Side-chain edits in a minibinder against a bacterial HicA family toxin

The surface covered by the binder comprised a set of strands bearing an exposed phenylalanine and a run of threonines, a neighbouring helix rich in basic residues, and the loops at their edges. It belonged to the target, a HicA family toxin from a bacterial type II toxin-antitoxin system. All structures and effects on binding described here were computed, not measured.

Target sequence: MTGMPVITSKIMIEFLSSLGFKQKRHKGSHKFFRHPDGRTTTVPDHKGEDLGRGITNKILKDAEVTINDFINWR

Starting binder, 84 residues: MVSVEKVIRIFESDDEEVEMDEPIEDKKLAKEIIKELIKKYKAIVFMMGDYFYLKIKYGNNWAHLEKWRGKYSVLIVNDNDDDQ

Here is the predicted structure of the unmutated complex.
């Protein structure tokens, strides 16, 4: 809670795109993202709800970036 | 129906059209699947609070297993690049 912004699926997808991640088409309830350098992650398909601390930090770890990178990008 | 054997069979398939995106309603089964995947493959595991995430690669396939808000799910996808 402290120091963590509210991050929706939409905002996270935009951030991942800015890092060069591409969403694979035709995926089910999870959106699968792949970077050309081999990094991958998933983003749950939730209607703009806050992803929460767990998923947010998992995605940041998969993308090999920090919460500060996200904040500075925004 | 999800099972340990089905998950492994799909994950090890070289047929790029064979994929999985399913909930795992039985928590005991979900934990058994996690145990067998970690035992057999090198996995990247992430945990924070009650959130759990497992990611592994085999051939051209990725397996993602997630516990979120008390519910488990498994995603198995072919890592085929459909963009140039």
């Amino acid at each position: 809670m402290t120091g963590m912004p509210v991050i929706t699926s939409k905002i996270m997808i935009e951030f991942l795109s800015s890092l060069g991640f591409k969403q694979k088409r035709h995926k089910g309830s999870h959106k699968f993202f792949r970077h050309p350098d081999g990094r991958t992650t998933t983003v749950p398909d939730h209607k703009g709800e806050d992803l929460g601390r767990g998923i947010t930090n998992k995605i940041l770890k998969d993308a090999e970036v920090t919460i500060n990178d996200f904040i500075n990008w925004r | 129906m999800v099972s340990v054997e089905k998950v492994i069979r799909i994950f090890e398939s070289d047929d790029e059209e064979v994929e999985m995106d399913e909930p795992i309603e039985d928590k005991k089964l979900a934990k058994e699947i996690i145990k067998e995947l970690i035992k057999k493959y090198k996995a990247i595991v992430f945990m924070m609070g009650d959130y759990f995430y497992l990611k592994i690669k085999y051939g051209n396939n990725w397996a993602h297993l997630e516990k979120w808000r008390g519910k488990y799910s498994v995603l198995i996808v072919n890592d085929n690049d459909d963009d140039q």

In the starting model, binder residues W62, H64 and V77 gathered around target F32, while the binder's F46, M48, Y51 and Y53 lay along the target helix. This design was the first reference. Each variant was built from and compared with the current reference, and its edits were carried forward only if it ranked higher.

K42R+H64F+I76V ranked far higher and became the reference. Of the edited residues, only 64 touched the target steadily, and phenylalanine rested against target F32 and T42 as histidine had. A nonpolar ring probably suited these aromatic and methyl-bearing neighbours better. Binder Y53 also gained packing and a hydrogen bond with target D62, and the improvement could not be assigned to one edit.

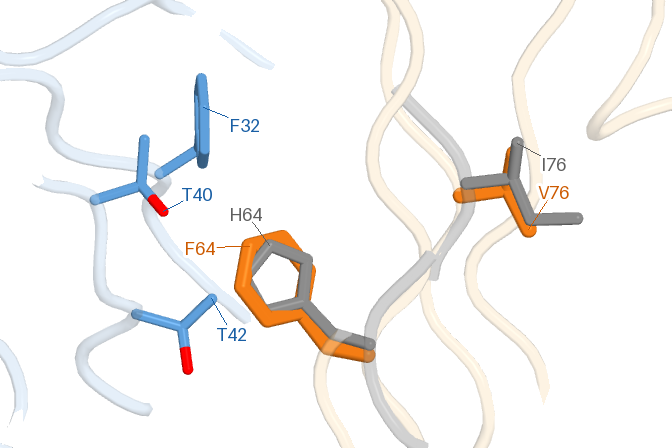
H64F and I76V with target F32, T40 and T42, showing old side chains in gray, new ones in orange and target residues in blue. Throughout, dashed lines are the polar contacts of just the one model drawn; the text goes by what most predictions agree on, which may be fewer bonds.

With D21K+K55T+N80E, the modelled interaction became much weaker, and the binder could not be placed reliably. D21 had hydrogen-bonded to the target loop at S29 and H30, and K55 had bonded to target T40 and paired with target D62. N80 had no stable partner, so disruption of the other two polar anchors was the likelier cause.

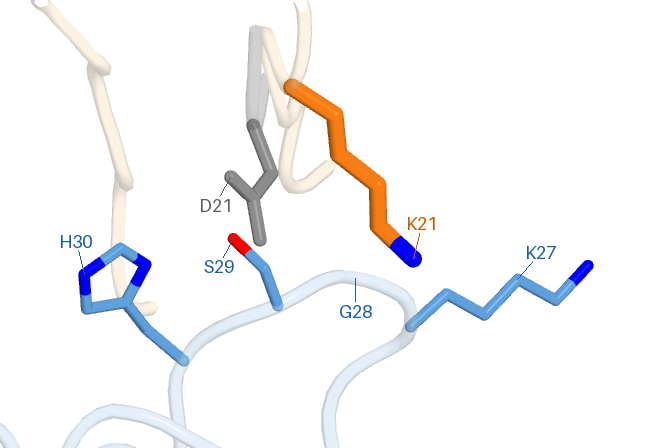
D21K laid onto the reference pose, with target K27, G28, S29 and H30.

I10V+A63L+R69K was a better predicted binder and took over as the reference. Lysine at 69 preserved the salt bridge that arginine had made to target E49, and positions 10 and 63 had no lasting target contact before or after. The contacts did not explain the gain.

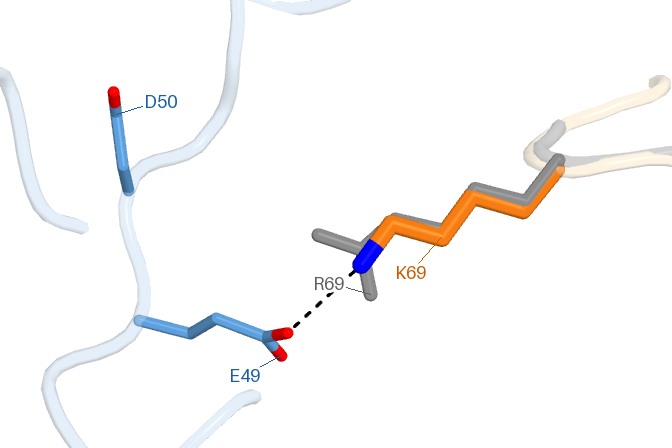
R69K beside target E49 and D50.

K55L+F64Y+Q84N ranked far lower and gave no dependable model of the complex. Leucine could supply neither the salt bridge from K55 to target D62 nor its hydrogen bond to the target T40 backbone. Tyrosine added a hydroxyl where F64 had met target F32 and T42. Either change could have been costly, whereas Q84 had only grazed target K24.

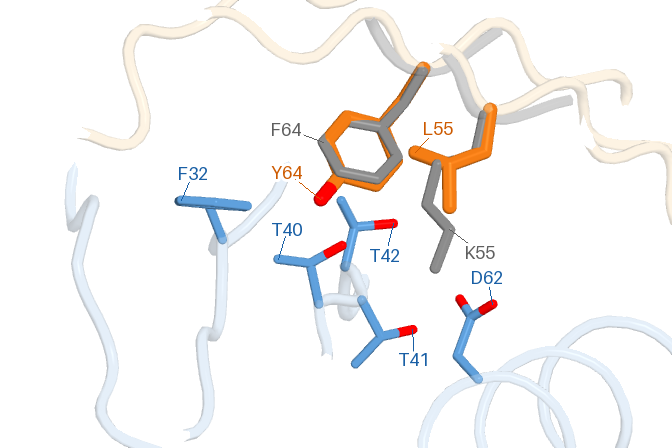
F64Y and K55L laid onto the reference pose, with target F32, T40, T42 and D62.

M48Y+L63A+W68Y was expected to reduce affinity. M48 had spanned target R53, G54 and N57, but the stiffer tyrosine missed the asparagine. The smaller ring at 68 kept target I55 and lost target H46, and binder E66 stopped packing against target H30. Thinner packing may have contributed, as may the reversal of the earlier edit at 63, outside the interface.

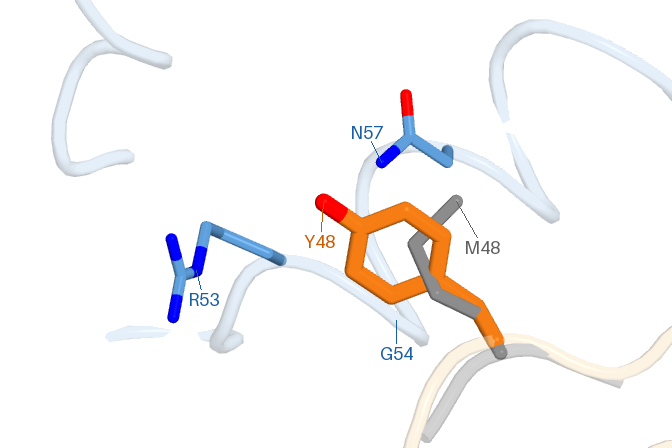
M48Y with target R53, G54 and N57.

F64Y+E66D+D79L was a much poorer predicted binder. Y64 retained the old ring contacts and added hydrogen bonds to target T40 and T41. However, the shorter D66 lost the hydrogen bond to target H30, L79 traded a salt bridge with target R34 for a backbone hydrogen bond, and binder F46 lost its hold on the target helix. The new bonds apparently did not offset these losses.

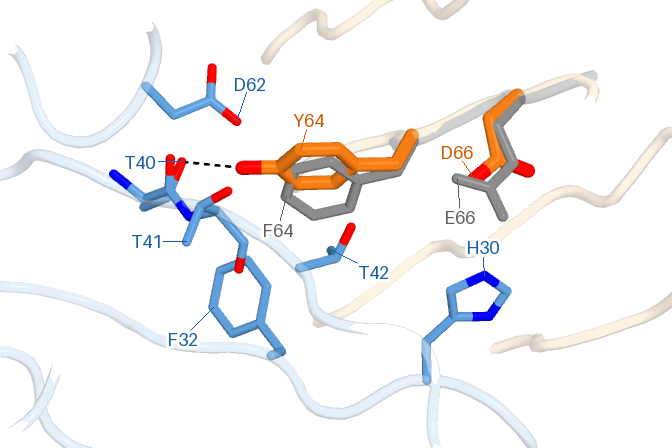
F64Y and E66D among target H30, F32, T40, T41 and T42.

The modelled interaction weakened sharply with Y53D+V77D+Q84S. Both aspartates found salt bridges, D53 to target K58 and D77 to target R25, but these replaced the Y53 hydrogen bond to target D62 and the V77 contact with target F32. S84 lost only a faint touch on target K24. Charge pairing seemed a poor exchange here, perhaps partly because D53 brought an acid near target D62.

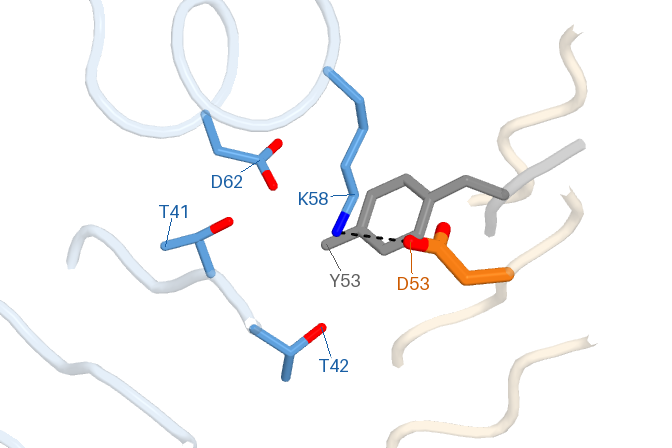
Y53D with target T41, T42, K58 and D62.

D21P+W62L+V77A ranked far below the reference. Proline gave up the hydrogen bonds from D21 to target S29. L62 still met target F32 and T40, and A77 still met the same phenylalanine, but both offered less surface than before. The missing loop anchor and the reduced hydrophobic cover were both plausible causes.

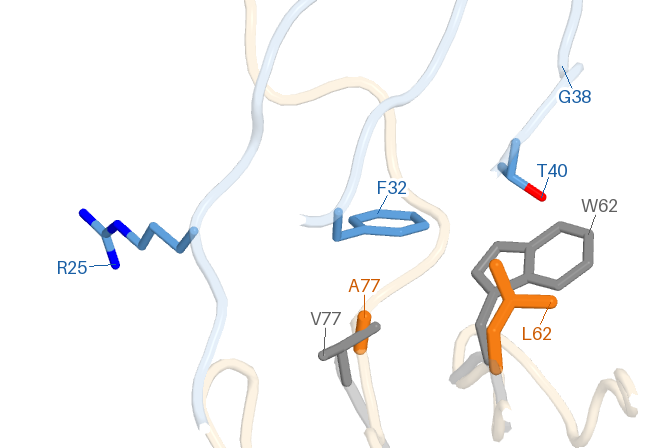
W62L and V77A with target R25, F32, G38 and T40.

Y51A+W68S+N80W was expected to reduce affinity greatly. Y51 had covered target G54, I55 and K58, whereas alanine hardly reached the glycine. S68 kept target I55 but not target H46, and W80 gained only a glancing contact with target K24. Because glycine leaves room on a helix surface, a large side chain at 51 was probably needed to fill it.

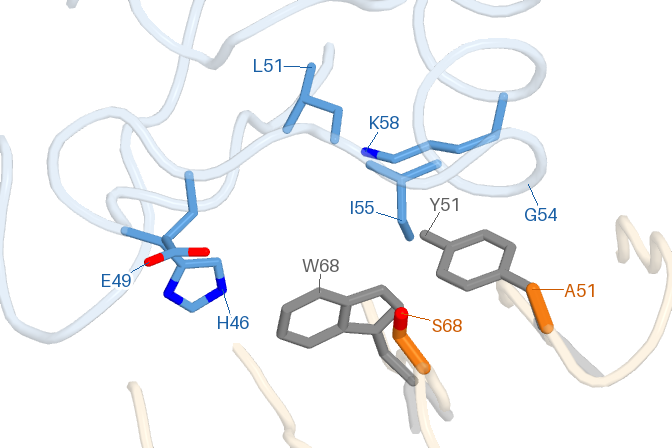
W68S and Y51A with target H46, G54, I55 and K58.

Y53E+F64M+E66Y also ranked far lower. Like aspartate before it, E53 paired with target K58 and lost target D62. M64 held target T42 but no longer reached target F32, while Y66 preserved both packing and hydrogen bonding with target H30. Binder F46, M48 and Y51 each shed some contact with the helix. This pattern implicated 53 and 64 more than 66.

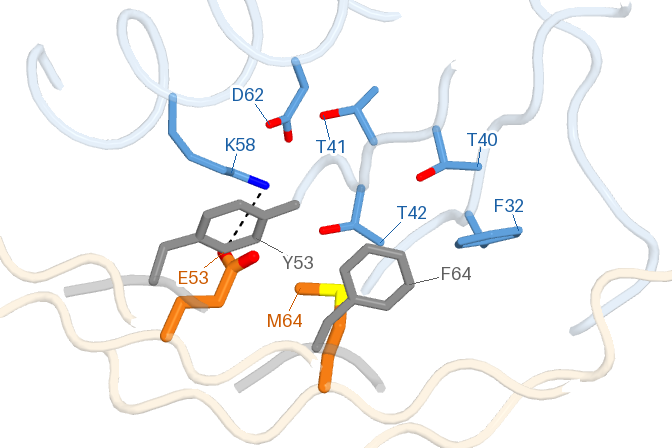
Y53E and F64M with target F32, T42, K58 and D62.

I8K+Y53R+W68Y left the ranking about unchanged, and the reference was retained. R53 lay against target K58 despite their like charges and replaced the tyrosine's hydrogen bond to target D62 with a salt bridge. Y68 again kept target I55 and lost target H46, and position 8 remained outside the interface. Tyrosine at 68 thus appeared tolerable, which shifted suspicion in the earlier W68Y variant toward M48Y or L63A.

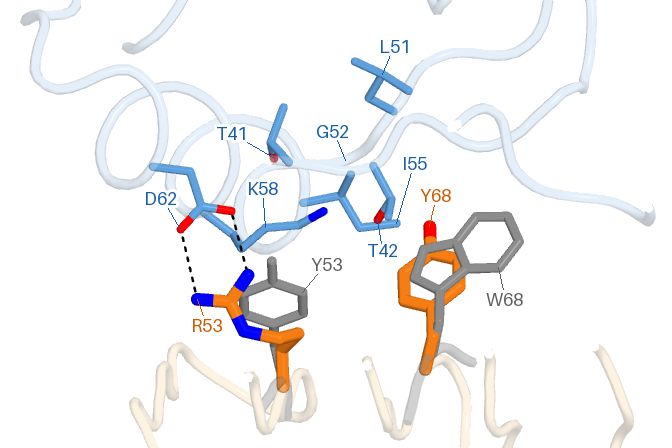
Y53R and W68Y with target L51, I55, K58 and D62.

For Y53Q+W62T+L75D, predicted binding was far poorer, and no trustworthy pose emerged. The edits removed the ring at 53 that had met target K58 and D62 and the ring at 62 that had covered target F32 and T40. They also put a charge where L75 had brushed target H30 and T42. Lost aromatic packing was a reasonable but unconfirmed explanation.

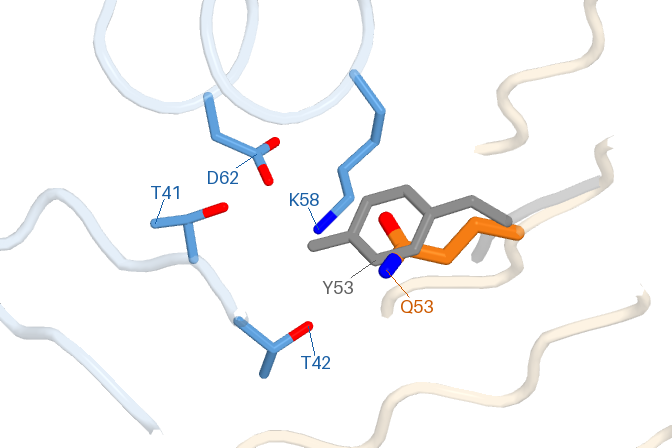
Y53Q laid onto the reference pose, with target T41, T42, K58 and D62.

E19Q+K69Y+L75D made the modelled interaction much weaker. Y69 forfeited the salt bridge to target E49 and only skimmed target G52. Residues 19 and 75 made marginal contacts before and after, near target R25 and H30 respectively. These changes accounted poorly for so large a drop, although a leucine-to-aspartate swap may also have unsettled the binder's own strand.

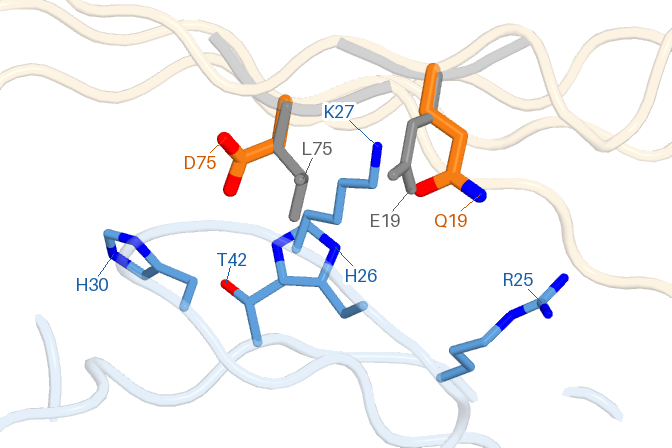
L75D and E19Q near target R25, H26, K27 and H30.

A large fall in rank followed V45I+L63A+F64H. The restored histidine touched target T42 but, unlike F64, missed target F32. I45 made a faint new contact with target K61, and position 63 still made none. The result supported a preference for phenylalanine at 64, though L63A was again present in a lower-ranked variant.

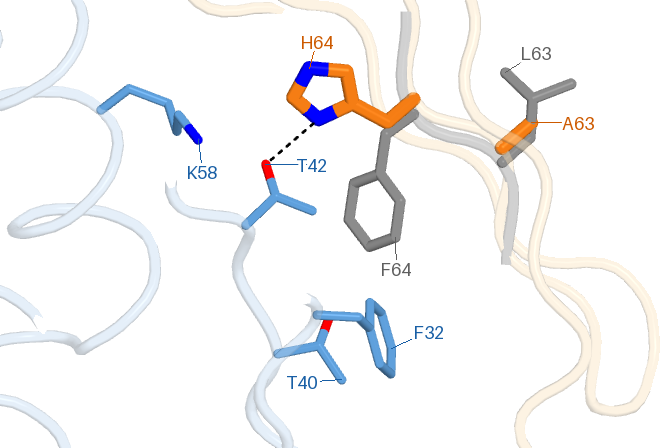
F64H and L63A with target F32, T40, T42 and K58.

F64V+K69Q+D83L was a poorer predicted binder. The short valine kept target T42 but lost target F32, and neutral Q69 lost the salt bridge to target E49. L83 settled against target K22, where aspartate had only skirted target K24 and R34, and binder D21 gained hydrogen bonds to target H26 and H30. These additions may have softened the loss.

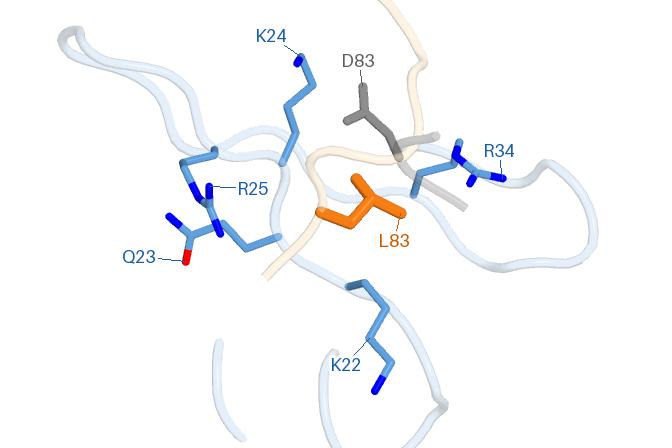
D83L with target K22, K24 and R34, the old binder laid onto the new pose.

Y53F+E66A+N80W was expected to reduce affinity severely, and the binder's placement became uncertain. Phenylalanine lacked the hydroxyl through which Y53 had bonded to target D62, and alanine could not make the E66 bond to target H30. These polar groups may have helped to position the binder, although added bulk at 80, previously without a stable contact, could also have interfered.

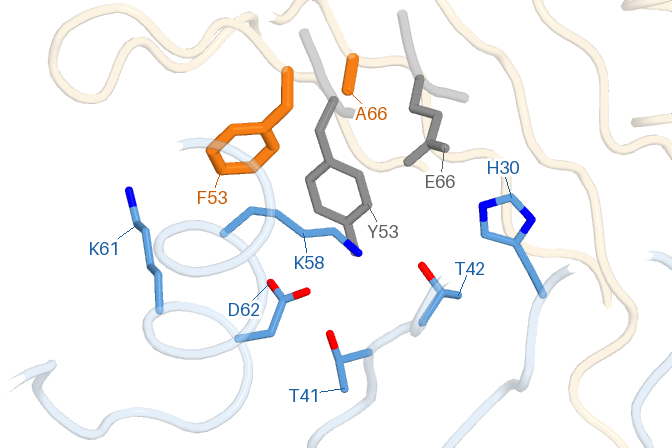
Y53F and E66A with target H30, K58, K61 and D62.

F46E+M48Q+Y51F ranked much lower. F46 had lain across target N57, K58 and K61, whereas glutamate engaged only the last, with a salt bridge. Q48 lost the methionine's contacts with target R53, G54 and N57, and F51 kept target G54 and K58 but lost target I55. Despite its positive charge, the helix seemed to favor broad packing against the hydrocarbon parts of its side chains.

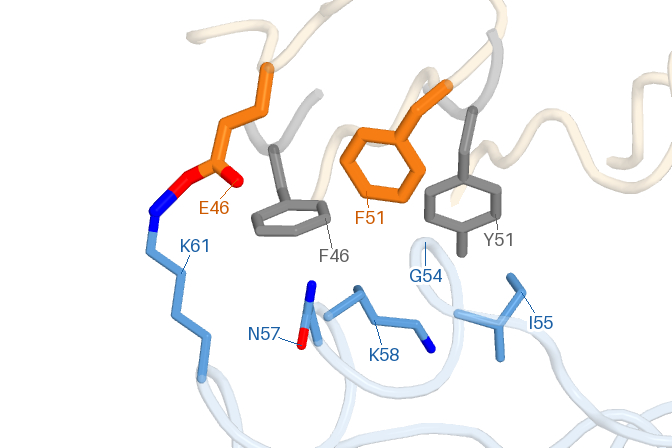
Y51F and F46E along target G54, I55, N57, K58 and K61.

The best design overall combined K42R+H64F+I76V with I10V+A63L+R69K. It ranked far higher than the starting binder, and its interface was predicted with confidence.

Final sequence: MVSVEKVIRVFESDDEEVEMDEPIEDKKLAKEIIKELIKKYRAIVFMMGDYFYLKIKYGNNWLFLEKWKGKYSVLVVNDNDDDQ

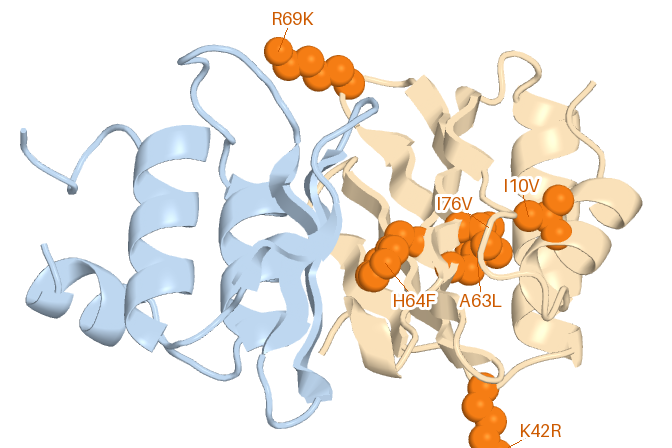
The final complex, with the target in pale blue, the binder in pale orange and side chains that differ from the start as orange spheres.

Since edits were always made in groups, the preferences at single positions remained inferences. On the target strands, the predictions favored hydrophobic cover over F32, T40 and T42, supplied by binder F64, W62 and V77. Every variant that replaced F64, whether with tyrosine, methionine, histidine or valine, ranked lower. Along the target helix, they favored large aromatic or nonpolar side chains at binder positions 46, 48 and 51, with methionine at 48, and tryptophan or possibly tyrosine at 68.

Around this packing, the predictions favored specific polar partners: binder D21 for the target S29 loop, K55 for target T40 and D62, and tyrosine or arginine at 53 for target D62. A long hydrogen-bonding side chain at 66 for target H30, a basic residue at 69 for target E49 and binder D79 for target R34 completed the set. The changes to avoid, by these predictions, were removing those partners, shrinking the side chains over target F32, and placing acids at binder positions 46, 53, 75 or 77, even where a new salt bridge formed.